# Reshaping a nanobody against a TerB family protein

A tyrosine projects from a helix of the target, a TerB family tellurite resistance protein from a Sphingobacteriaceae bacterium, and offers its ring to a 114-residue nanobody.

Target sequence: MFRKDYLQRQFEEFGKVLATILGFKKSGDMQSFENEIEKAVKTFTALELDALLKMDLESFEKMVKHNETLRPDQIKILADLFYERSFVFDKQEQAEDMKDMLSRAYFLYKRYTQELTANEFNLEVNYRLQMITEIIHQPNLQ

Starting nanobody: QVQLQESGGGLVQAGGSLRLSCAASGSLSDVIGDGWYRQAPGKQREFVAISLDGNTFYAGSVKGRFTISRDNAKNTVYLQMNSLEPEDTAVYYCNVFANGKLYWGQGTQVTVSA

Backbone model:
């Protein structure tokens, strides 16, 4: 199997899972939303969501920067999951929790772009990187 | 080809209100985010308000005075600006990330007099 075909299959499988996750978010079923994210992390990366969340931010950044076992597709998938999870923290008192989760997504997206060749530029990922930077530097949610 | 066009800018006295509109001239699908930015003379462009995947975020300087909203049926993004201050004087730009691309408007001048 060509590497390109494998990556396309992984993204297609994840796309269906992500649509399910977003459906739970839109319907307000936050327990199913969280359960499906936890399952997706394990299924696509073999990592445990709880273990990742227990790392402090500095340790998480170092792990992402120096990790040699995750493939680029797995890094992108994990970034997408952390990104979507960040928006469940939508109250002002949860702003630091949201910024923490967005920072984790940021480190993963940044690492993903470093794995891309010059011809693999991803506009959506770069847009998310820019937007996360804007959000993290704000003192308050409104 | 999609183009964004801002409207609703102008001259207003301090304490007044304006509503900016940003309308798309083409088809937009898969809208990920919308935003309003501003640039005062001699300053860097700064973030004002973002709507990202159904969540809204605001610069601290507009502290509950500004509200971003979207009318999906009209493909239009709004910025309601209340309690305007002279420091809000700037060219205001909208952007929209949709169709896998980032689109920018041309800008509209907002001038707030003392």
């Amino acid at each position: 199997m060509f590497r390109k075909d494998y990556l396309q299959r992984q993204f297609e499988e994840f796309g269906k899972v992500l649509a399910t996750i977003l459906g739970f978010k839109k319907s307000g079923d936050m327990q199913s939303f969280e359960n499906e994210i936890e399952k997706a992390v394990k299924t696509f990366t073999a990592l445990e969501l709880d273990a990742l969340l227990k790392m402090d931010l500095e340790s998480f950044e170092k792990m992402v920067k120096h990790n040699e076992t995750l493939r680029p597709d797995q890094i992108k998938i994990l970034a997408d999951l952390f990104y979507e999870r960040s928006f469940v923290f939508d109250k002002q008192e949860q702003a630091e929790d949201m910024k923490d989760m967005l920072s984790r997504a940021y480190f993963l997206y940044k690492r993903y772009t470093q794995e891309l060749t010059a011809n693999e530029f991803n506009l959506e990922v770069n847009y998310r990187l820019q937007m996360i930077t804007e959000i993290i530097h704000q003192p308050n949610l409104q | 080809q999609v183009q964004l066009q801002e409207s609703g800018g102008g001259l207003v006295q301090a304490g007044g209100s304006l509503r900016l509109s940003c309308a798309a001239s083409g088809s937009l699908s898969d809208v990920i985010g919308d935003g309003w930015y501003r640039q005062a003379p001699g300053k860097q462009r700064e973030f004002v308000a973002i709507s990202l995947d159904g969540n809204t975020f605001y610069a601290g300087s507009v502290k509950g005075r500004f509200t971003i909203s979207r009318d999906n049926a009209k493909n239009t993004v709004y910025l309601q600006m209340n309690s305007l201050e002279p420091e809000d004087t700037a060219v205001y730009y909208c952007n929209v990330f949709a169709n896998g691309k980032l689109y920018w408007g041309q800008g509209t001048q907002v001038t707030v007099s003392a």

That tyrosine is Y127. The binder's CDR3 meets it with F97 and L102, while CDR2 spreads over target Y83, F87, M131 and their neighbours. Numbering is sequential along each chain and follows no antibody scheme.

All structures and binding changes here are computed, and none is confirmed by measurement. Each variant makes swaps in the baseline, the best binder so far, and is compared with it.

## T56E/F97D

Does T56E/F97D make this nanobody a weaker binder?

Prediction: Yes, weaker.

In the baseline, binder F97 rests against target L123, E124 and Y127, while T56 in CDR2 only grazes target Q142. The variant cannot be placed reliably. Aspartate removes a ring and would bring negative charge near target E124, a plausible cost, though T56E may contribute.

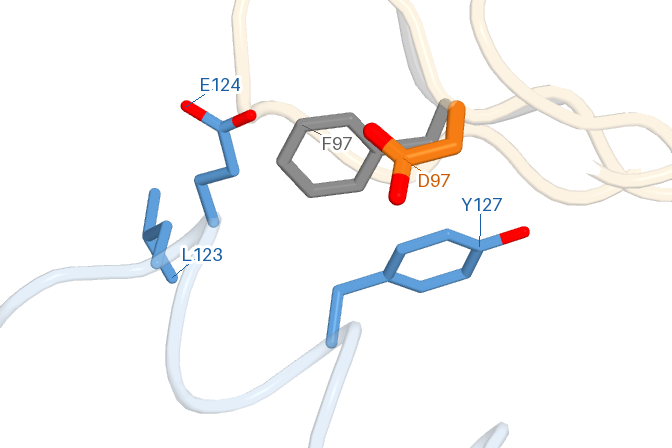
F97D is laid onto the baseline's pose beside target L123, E124 and Y127, with the old side chain gray, the new one orange and target residues blue. Dashes in these pictures mark polar contacts in a single prediction; the text counts only contacts that most of the models share.

## G33S/L52Y

Does G33S/L52Y improve recognition of the target?

Prediction: No, recognition worsens.

Binder L52 in CDR2 nestles among target Y83, F87 and M131, and G33 in CDR1 brushes target Y127. Both swaps add bulk, so crowding is possible, but there is no dependable model of the new complex to show it.

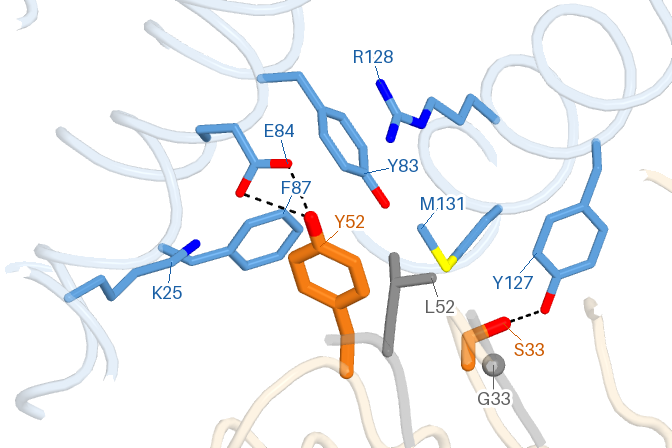
L52Y and G33S are shown with target residues including Y83, F87, Y127 and M131.

## G33S/F97Y

How would binding shift if the nanobody took on G33S/F97Y?

Prediction: It would likely weaken.

Each swap adds a hydroxyl at a position that borders target Y127. Burying such a group costs energy unless it finds a good partner. The variant's pose is uncertain, however, and neither swap can be singled out.

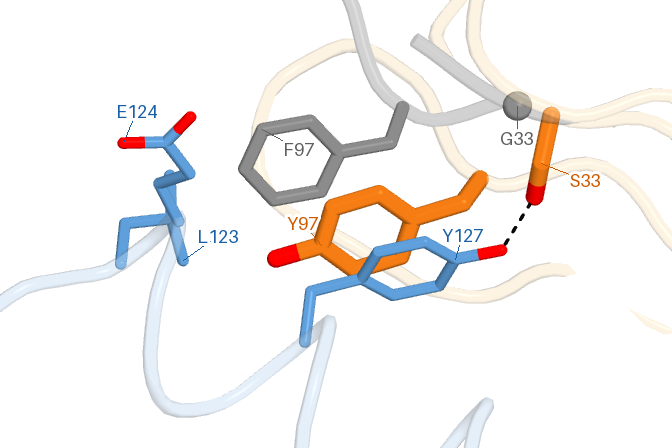
F97Y and G33S appear beside target L123, E124 and Y127.

## I50F

Which bin does I50F belong in: stronger binder, weaker binder or no change?

Prediction: Stronger binder.

Binder I50 in CDR2 touches target M131 and E134. Phenylalanine keeps both and reaches target I135, suggesting that the larger, flat side chain covers this helix face more fully.

The interface also adjusts elsewhere. Binder I32 meets target Y127, and binder D53 forms a salt bridge with target R128, while binder F47, L52 and Y58 let go of target E134, F87 and Q142, respectively. I50F joins the baseline.

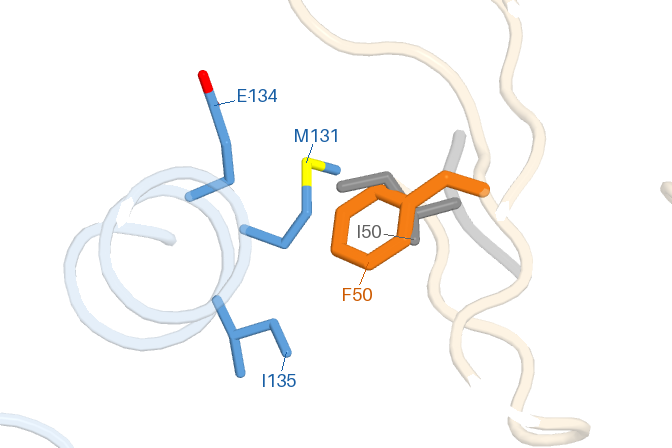
I50F is shown against target M131, E134 and I135.

## F50I/G100P

Is complex formation favoured or disfavoured by F50I/G100P?

Prediction: Strongly disfavoured.

The reversion removes the ring that reaches target I135. Proline also restricts the CDR3 backbone where a flexible glycine skims target L123. Both could matter, but no trustworthy pose emerges. The baseline keeps F50.

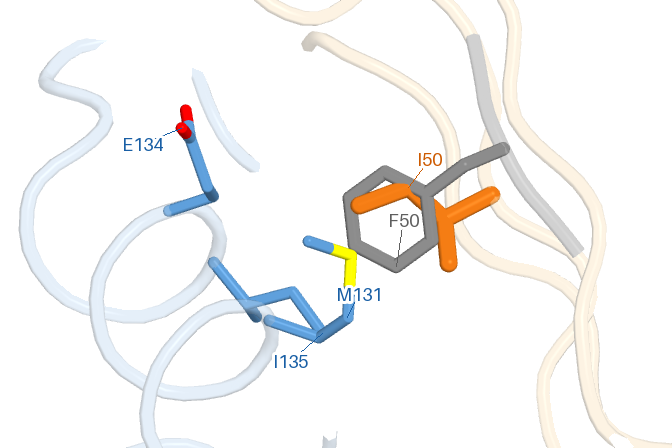
F50I is shown against target M131, E134 and I135.

## D34Y/F97M

Does D34Y/F97M weaken the binder's hold on the target?

Prediction: Yes, greatly.

Binder D34 in CDR1 lies at the edge of target Y127, and tyrosine needs much more room there. Methionine keeps binder position 97 hydrophobic but lacks the flat face that lies against target L123, E124 and Y127. With the new contacts unresolved, either change could be responsible.

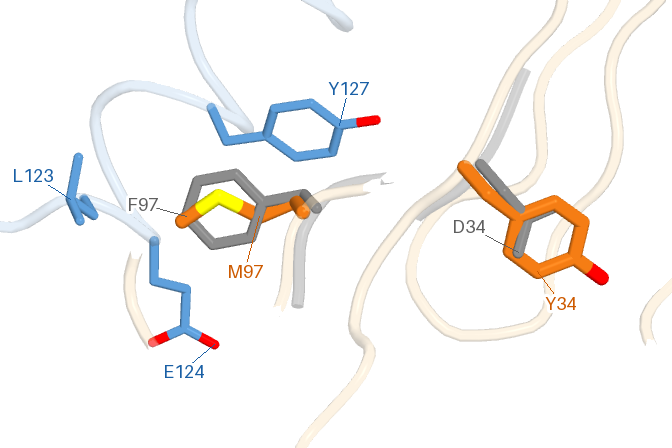
F97M and D34Y appear with target L123, E124 and Y127.

## D34I/F97L

Does D34I/F97L confer better recognition of the target?

Prediction: No, recognition worsens sharply.

Two binder positions flanking target Y127 become aliphatic, one losing a charge and the other a ring. The variant finds no convincing placement, which suggests that greasy side chains alone do not satisfy this patch.

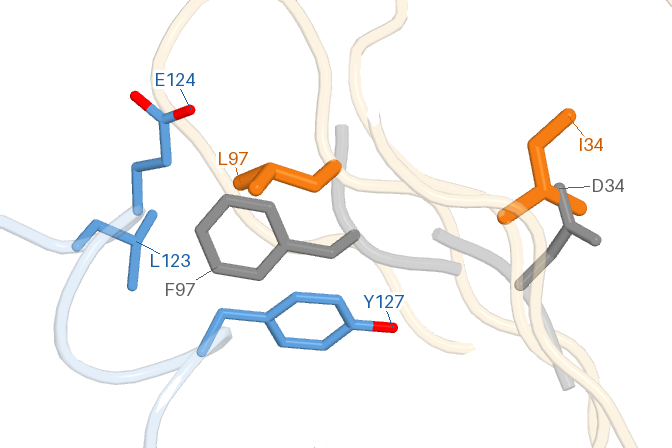
F97L and D34I appear with target L123, E124 and Y127.

## N55Y/G100N

How would binding respond to N55Y/G100N?

Prediction: It would probably strengthen.

Binder N55 in CDR2 leans on target F87. Tyrosine preserves that contact and adds a hydrogen bond to target K25. Binder N100 only skims target L123 and E124, much as glycine skims L123. Elsewhere, binder F47 regains target E134 and binder F57 meets target K91.

A ring with a polar tip seems well suited beside target F87, although its effect is not separated from that of G100N. Both swaps join I50F in the baseline.

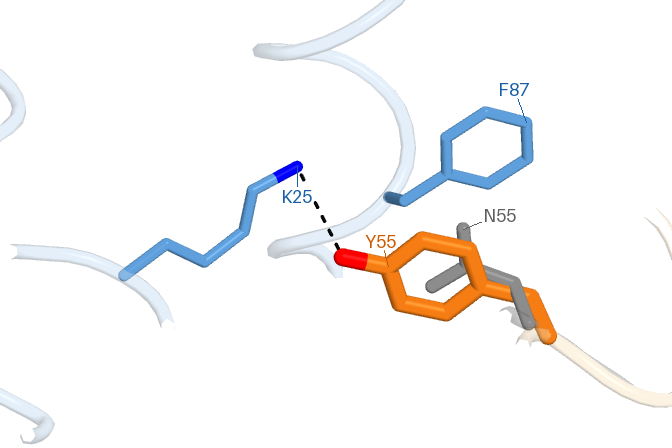
N55Y is shown with target K25 and F87.

## T56Q/F97Y

Where does T56Q/F97Y fall: stronger binder, weaker binder or no change?

Prediction: A much weaker binder.

Binder T56 hydrogen-bonds to target K91 through its backbone, which glutamine could in principle also do. F97Y adds a hydroxyl to the ring beside target Y127. Without a reliable pose, the contacts cannot apportion the loss.

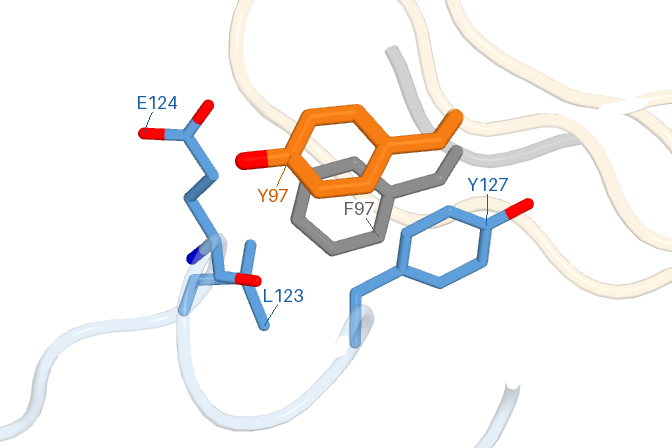
F97Y is drawn beside target L123, E124 and Y127.

## F97Y

Does F97Y alone favour or disfavour complex formation?

Prediction: It strongly disfavours it.

Tyrosine retains the packing against target L123, E124 and Y127 and even adds a hydrogen bond to the E124 backbone. Meanwhile, binder I32 loses target E124 and binder F57 loses target K91.

These modest shifts do not readily explain so large a drop. Still, this variant isolates the added hydroxyl as harmful in the model, so a new hydrogen bond need not mean a better design.

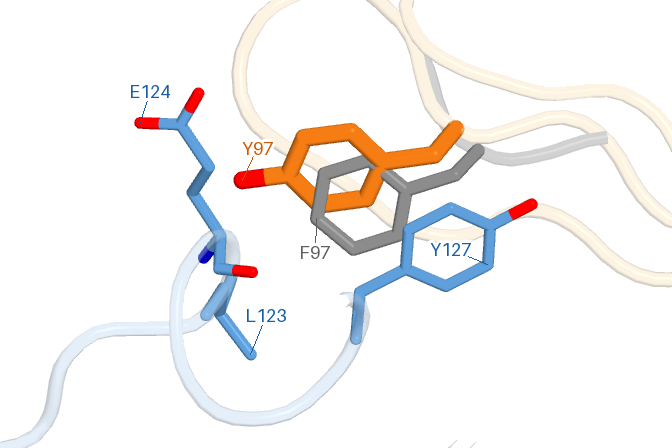
The single swap F97Y is shown with target L123, E124 and Y127.

## L52I/F97L

Does L52I/F97L make the nanobody a weaker binder?

Prediction: Yes, far weaker.

Binder L52 now sits among target Y83, Y127 and M131. Isoleucine branches nearer the backbone and may fit differently, while F97L removes an aromatic partner of target Y127. Shape may therefore be the trouble, but the variant has no settled pose.

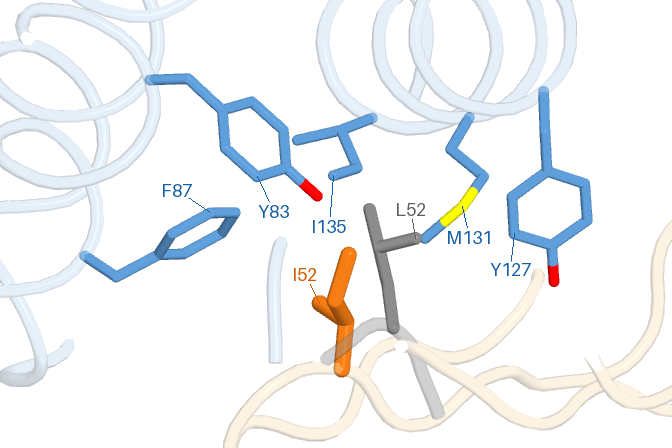
L52I is shown among target Y83, F87, Y127, M131 and I135.

## I32E/N100S

Is the target recognised better with I32E/N100S?

Prediction: No, recognition is far worse.

Binder I32 in CDR1 contacts target E124 and Y127, so glutamate brings a charge into a region holding both acidic E124 and basic R128 of the target. Serine shortens binder N100, which makes only light contact. No credible complex emerges, and the cause remains open.

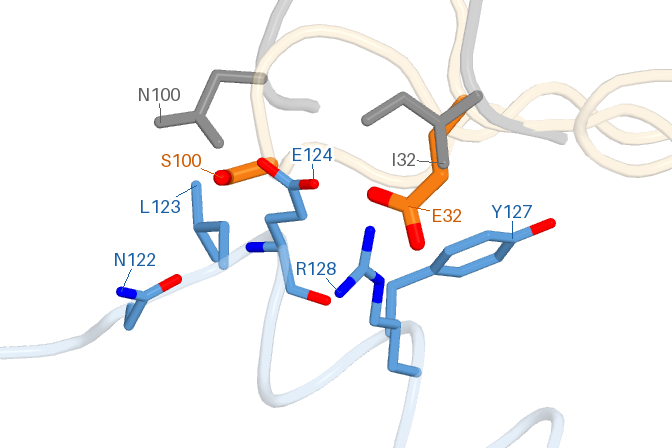
I32E and N100S are laid onto the baseline's pose near target N122, L123, E124, Y127 and R128.

## F50L/F97L

What would happen to binding with F50L/F97L?

Prediction: It would likely weaken a great deal.

Binder F50 covers target M131, E134 and I135, and binder F97 covers target L123, E124 and Y127. Leucine offers less surface at each patch and probably fills them less well, though the new arrangement is too uncertain to inspect.

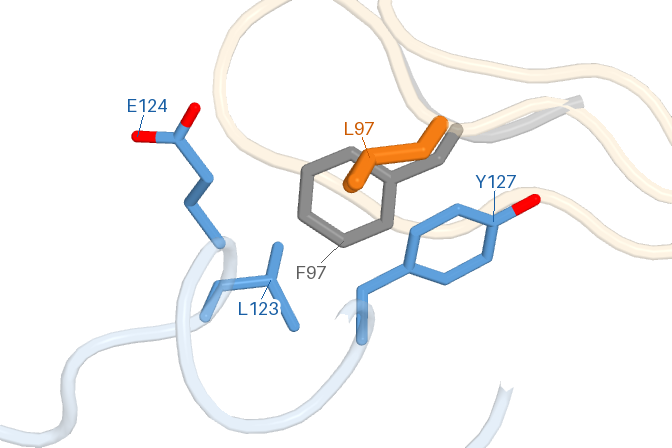
F97L is drawn with target L123, E124 and Y127.

## I32E/D53R

Which bin fits I32E/D53R: stronger binder, weaker binder or no change?

Prediction: A much stronger binder.

In the baseline, D53 in CDR2 hydrogen-bonds to target Y83 and forms a salt bridge with target R128. Binder E32 takes over both roles while still touching target Y127, as isoleucine does. Binder R53 makes a new salt bridge with target E84 and lies against target F87.

Nearby, binder L52 regains target F87, and binder Y55 gains hydrogen bonds to the backbone of target F87 and F89. Binder F47 and F57 lose target Q138 and F87, respectively.

Each new charge also has a like-charged neighbour, target E124 for E32 and target R128 for R53, but the attractions appear to prevail. Since I32E fares badly alongside N100S, its value may depend on replacing the acid at binder position 53. Both swaps enter the baseline.

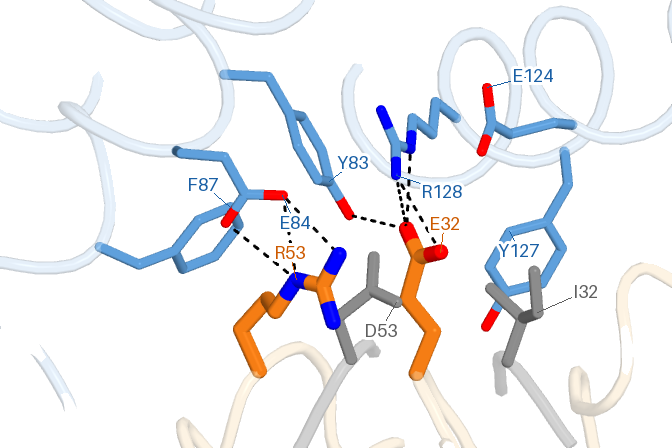
I32E and D53R are shown with target Y83, E84, F87, E124, Y127 and R128.

## Y55R/F97L

Is the complex favoured or disfavoured by Y55R/F97L?

Prediction: Heavily disfavoured.

Binder Y55 hydrogen-bonds to the backbone of target F87, V88 and F89 and rests on target F87, K91 and M98. Of those bonds, arginine keeps only the one to F89, and it lies against target D90, M98 and Q142.

Binder L97 retains target E124 but loses L123 and Y127. Binder Y37 and N95 pick up target Y127, apparently without making up the difference. Both swaps shed contacts, so both may contribute.

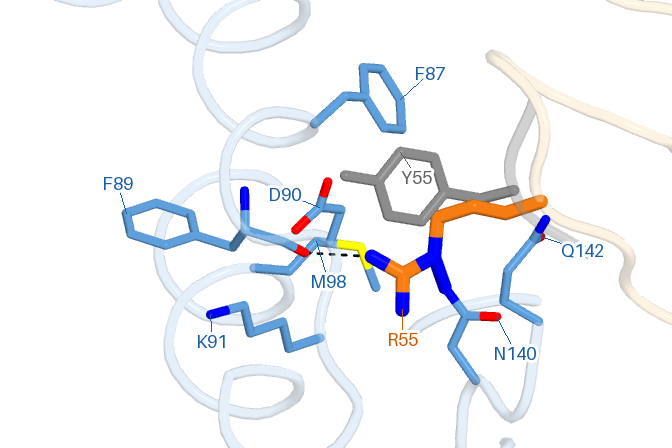
Y55R is shown with target residues including F87, F89, D90, K91, M98 and Q142.

## R53L/L102F

Does R53L/L102F leave the nanobody a weaker binder?

Prediction: Yes, much weaker.

Leucine cannot form the salt bridge that binder R53 makes with target E84, and phenylalanine enlarges binder position 102 against target Y127. Lost charge pairing and crowding are both plausible, but there is no firm pose to distinguish them.

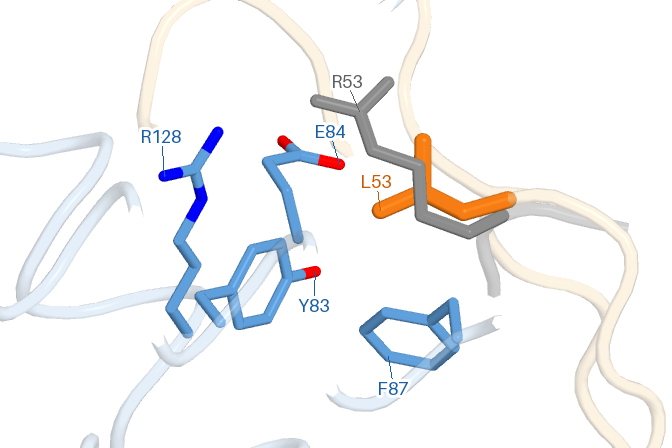
R53L is laid onto the baseline's pose beside target Y83, E84, F87 and R128.

## What this target wants

The best design carries I32E/I50F/D53R/N55Y/G100N. It is predicted to bind far better than the starting nanobody, and its interface is modelled with confidence.

Final sequence: QVQLQESGGGLVQAGGSLRLSCAASGSLSDVEGDGWYRQAPGKQREFVAFSLRGYTFYAGSVKGRFTISRDNAKNTVYLQMNSLEPEDTAVYYCNVFANNKLYWGQGTQVTVSA

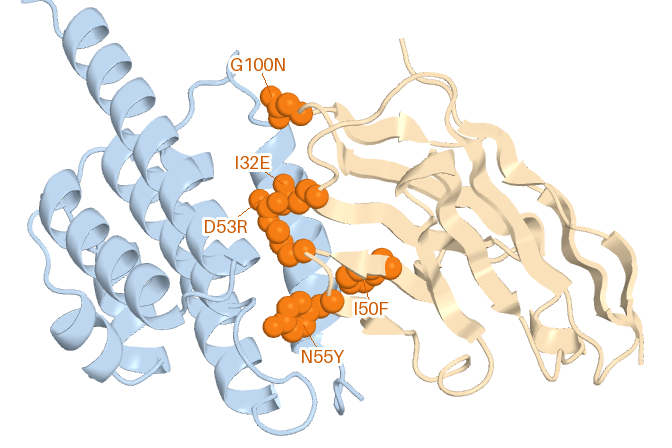
The whole final complex shows the target in pale blue and the binder in pale orange, with side chains that differ from the start as orange spheres.

The predictions favour aromatic side chains at three binder positions: F97 against target L123, E124 and Y127; F50 across target M131, E134 and I135; and Y55 along the target loop around F87, where it can also hydrogen-bond to the backbone. Binder L52 and L102 complete the packing around target Y127, though neither is varied alone.

They also favour charges placed as a pair, with binder E32 facing target R128 and binder R53 facing target E84.

The clearest thing to avoid is replacing binder F97. Every variant that does so is predicted to bind worse, although only tyrosine is tested by itself. More tentatively, the predictions argue against shrinking binder F50, removing the charge of R53, or introducing E32 without its accompanying arginine.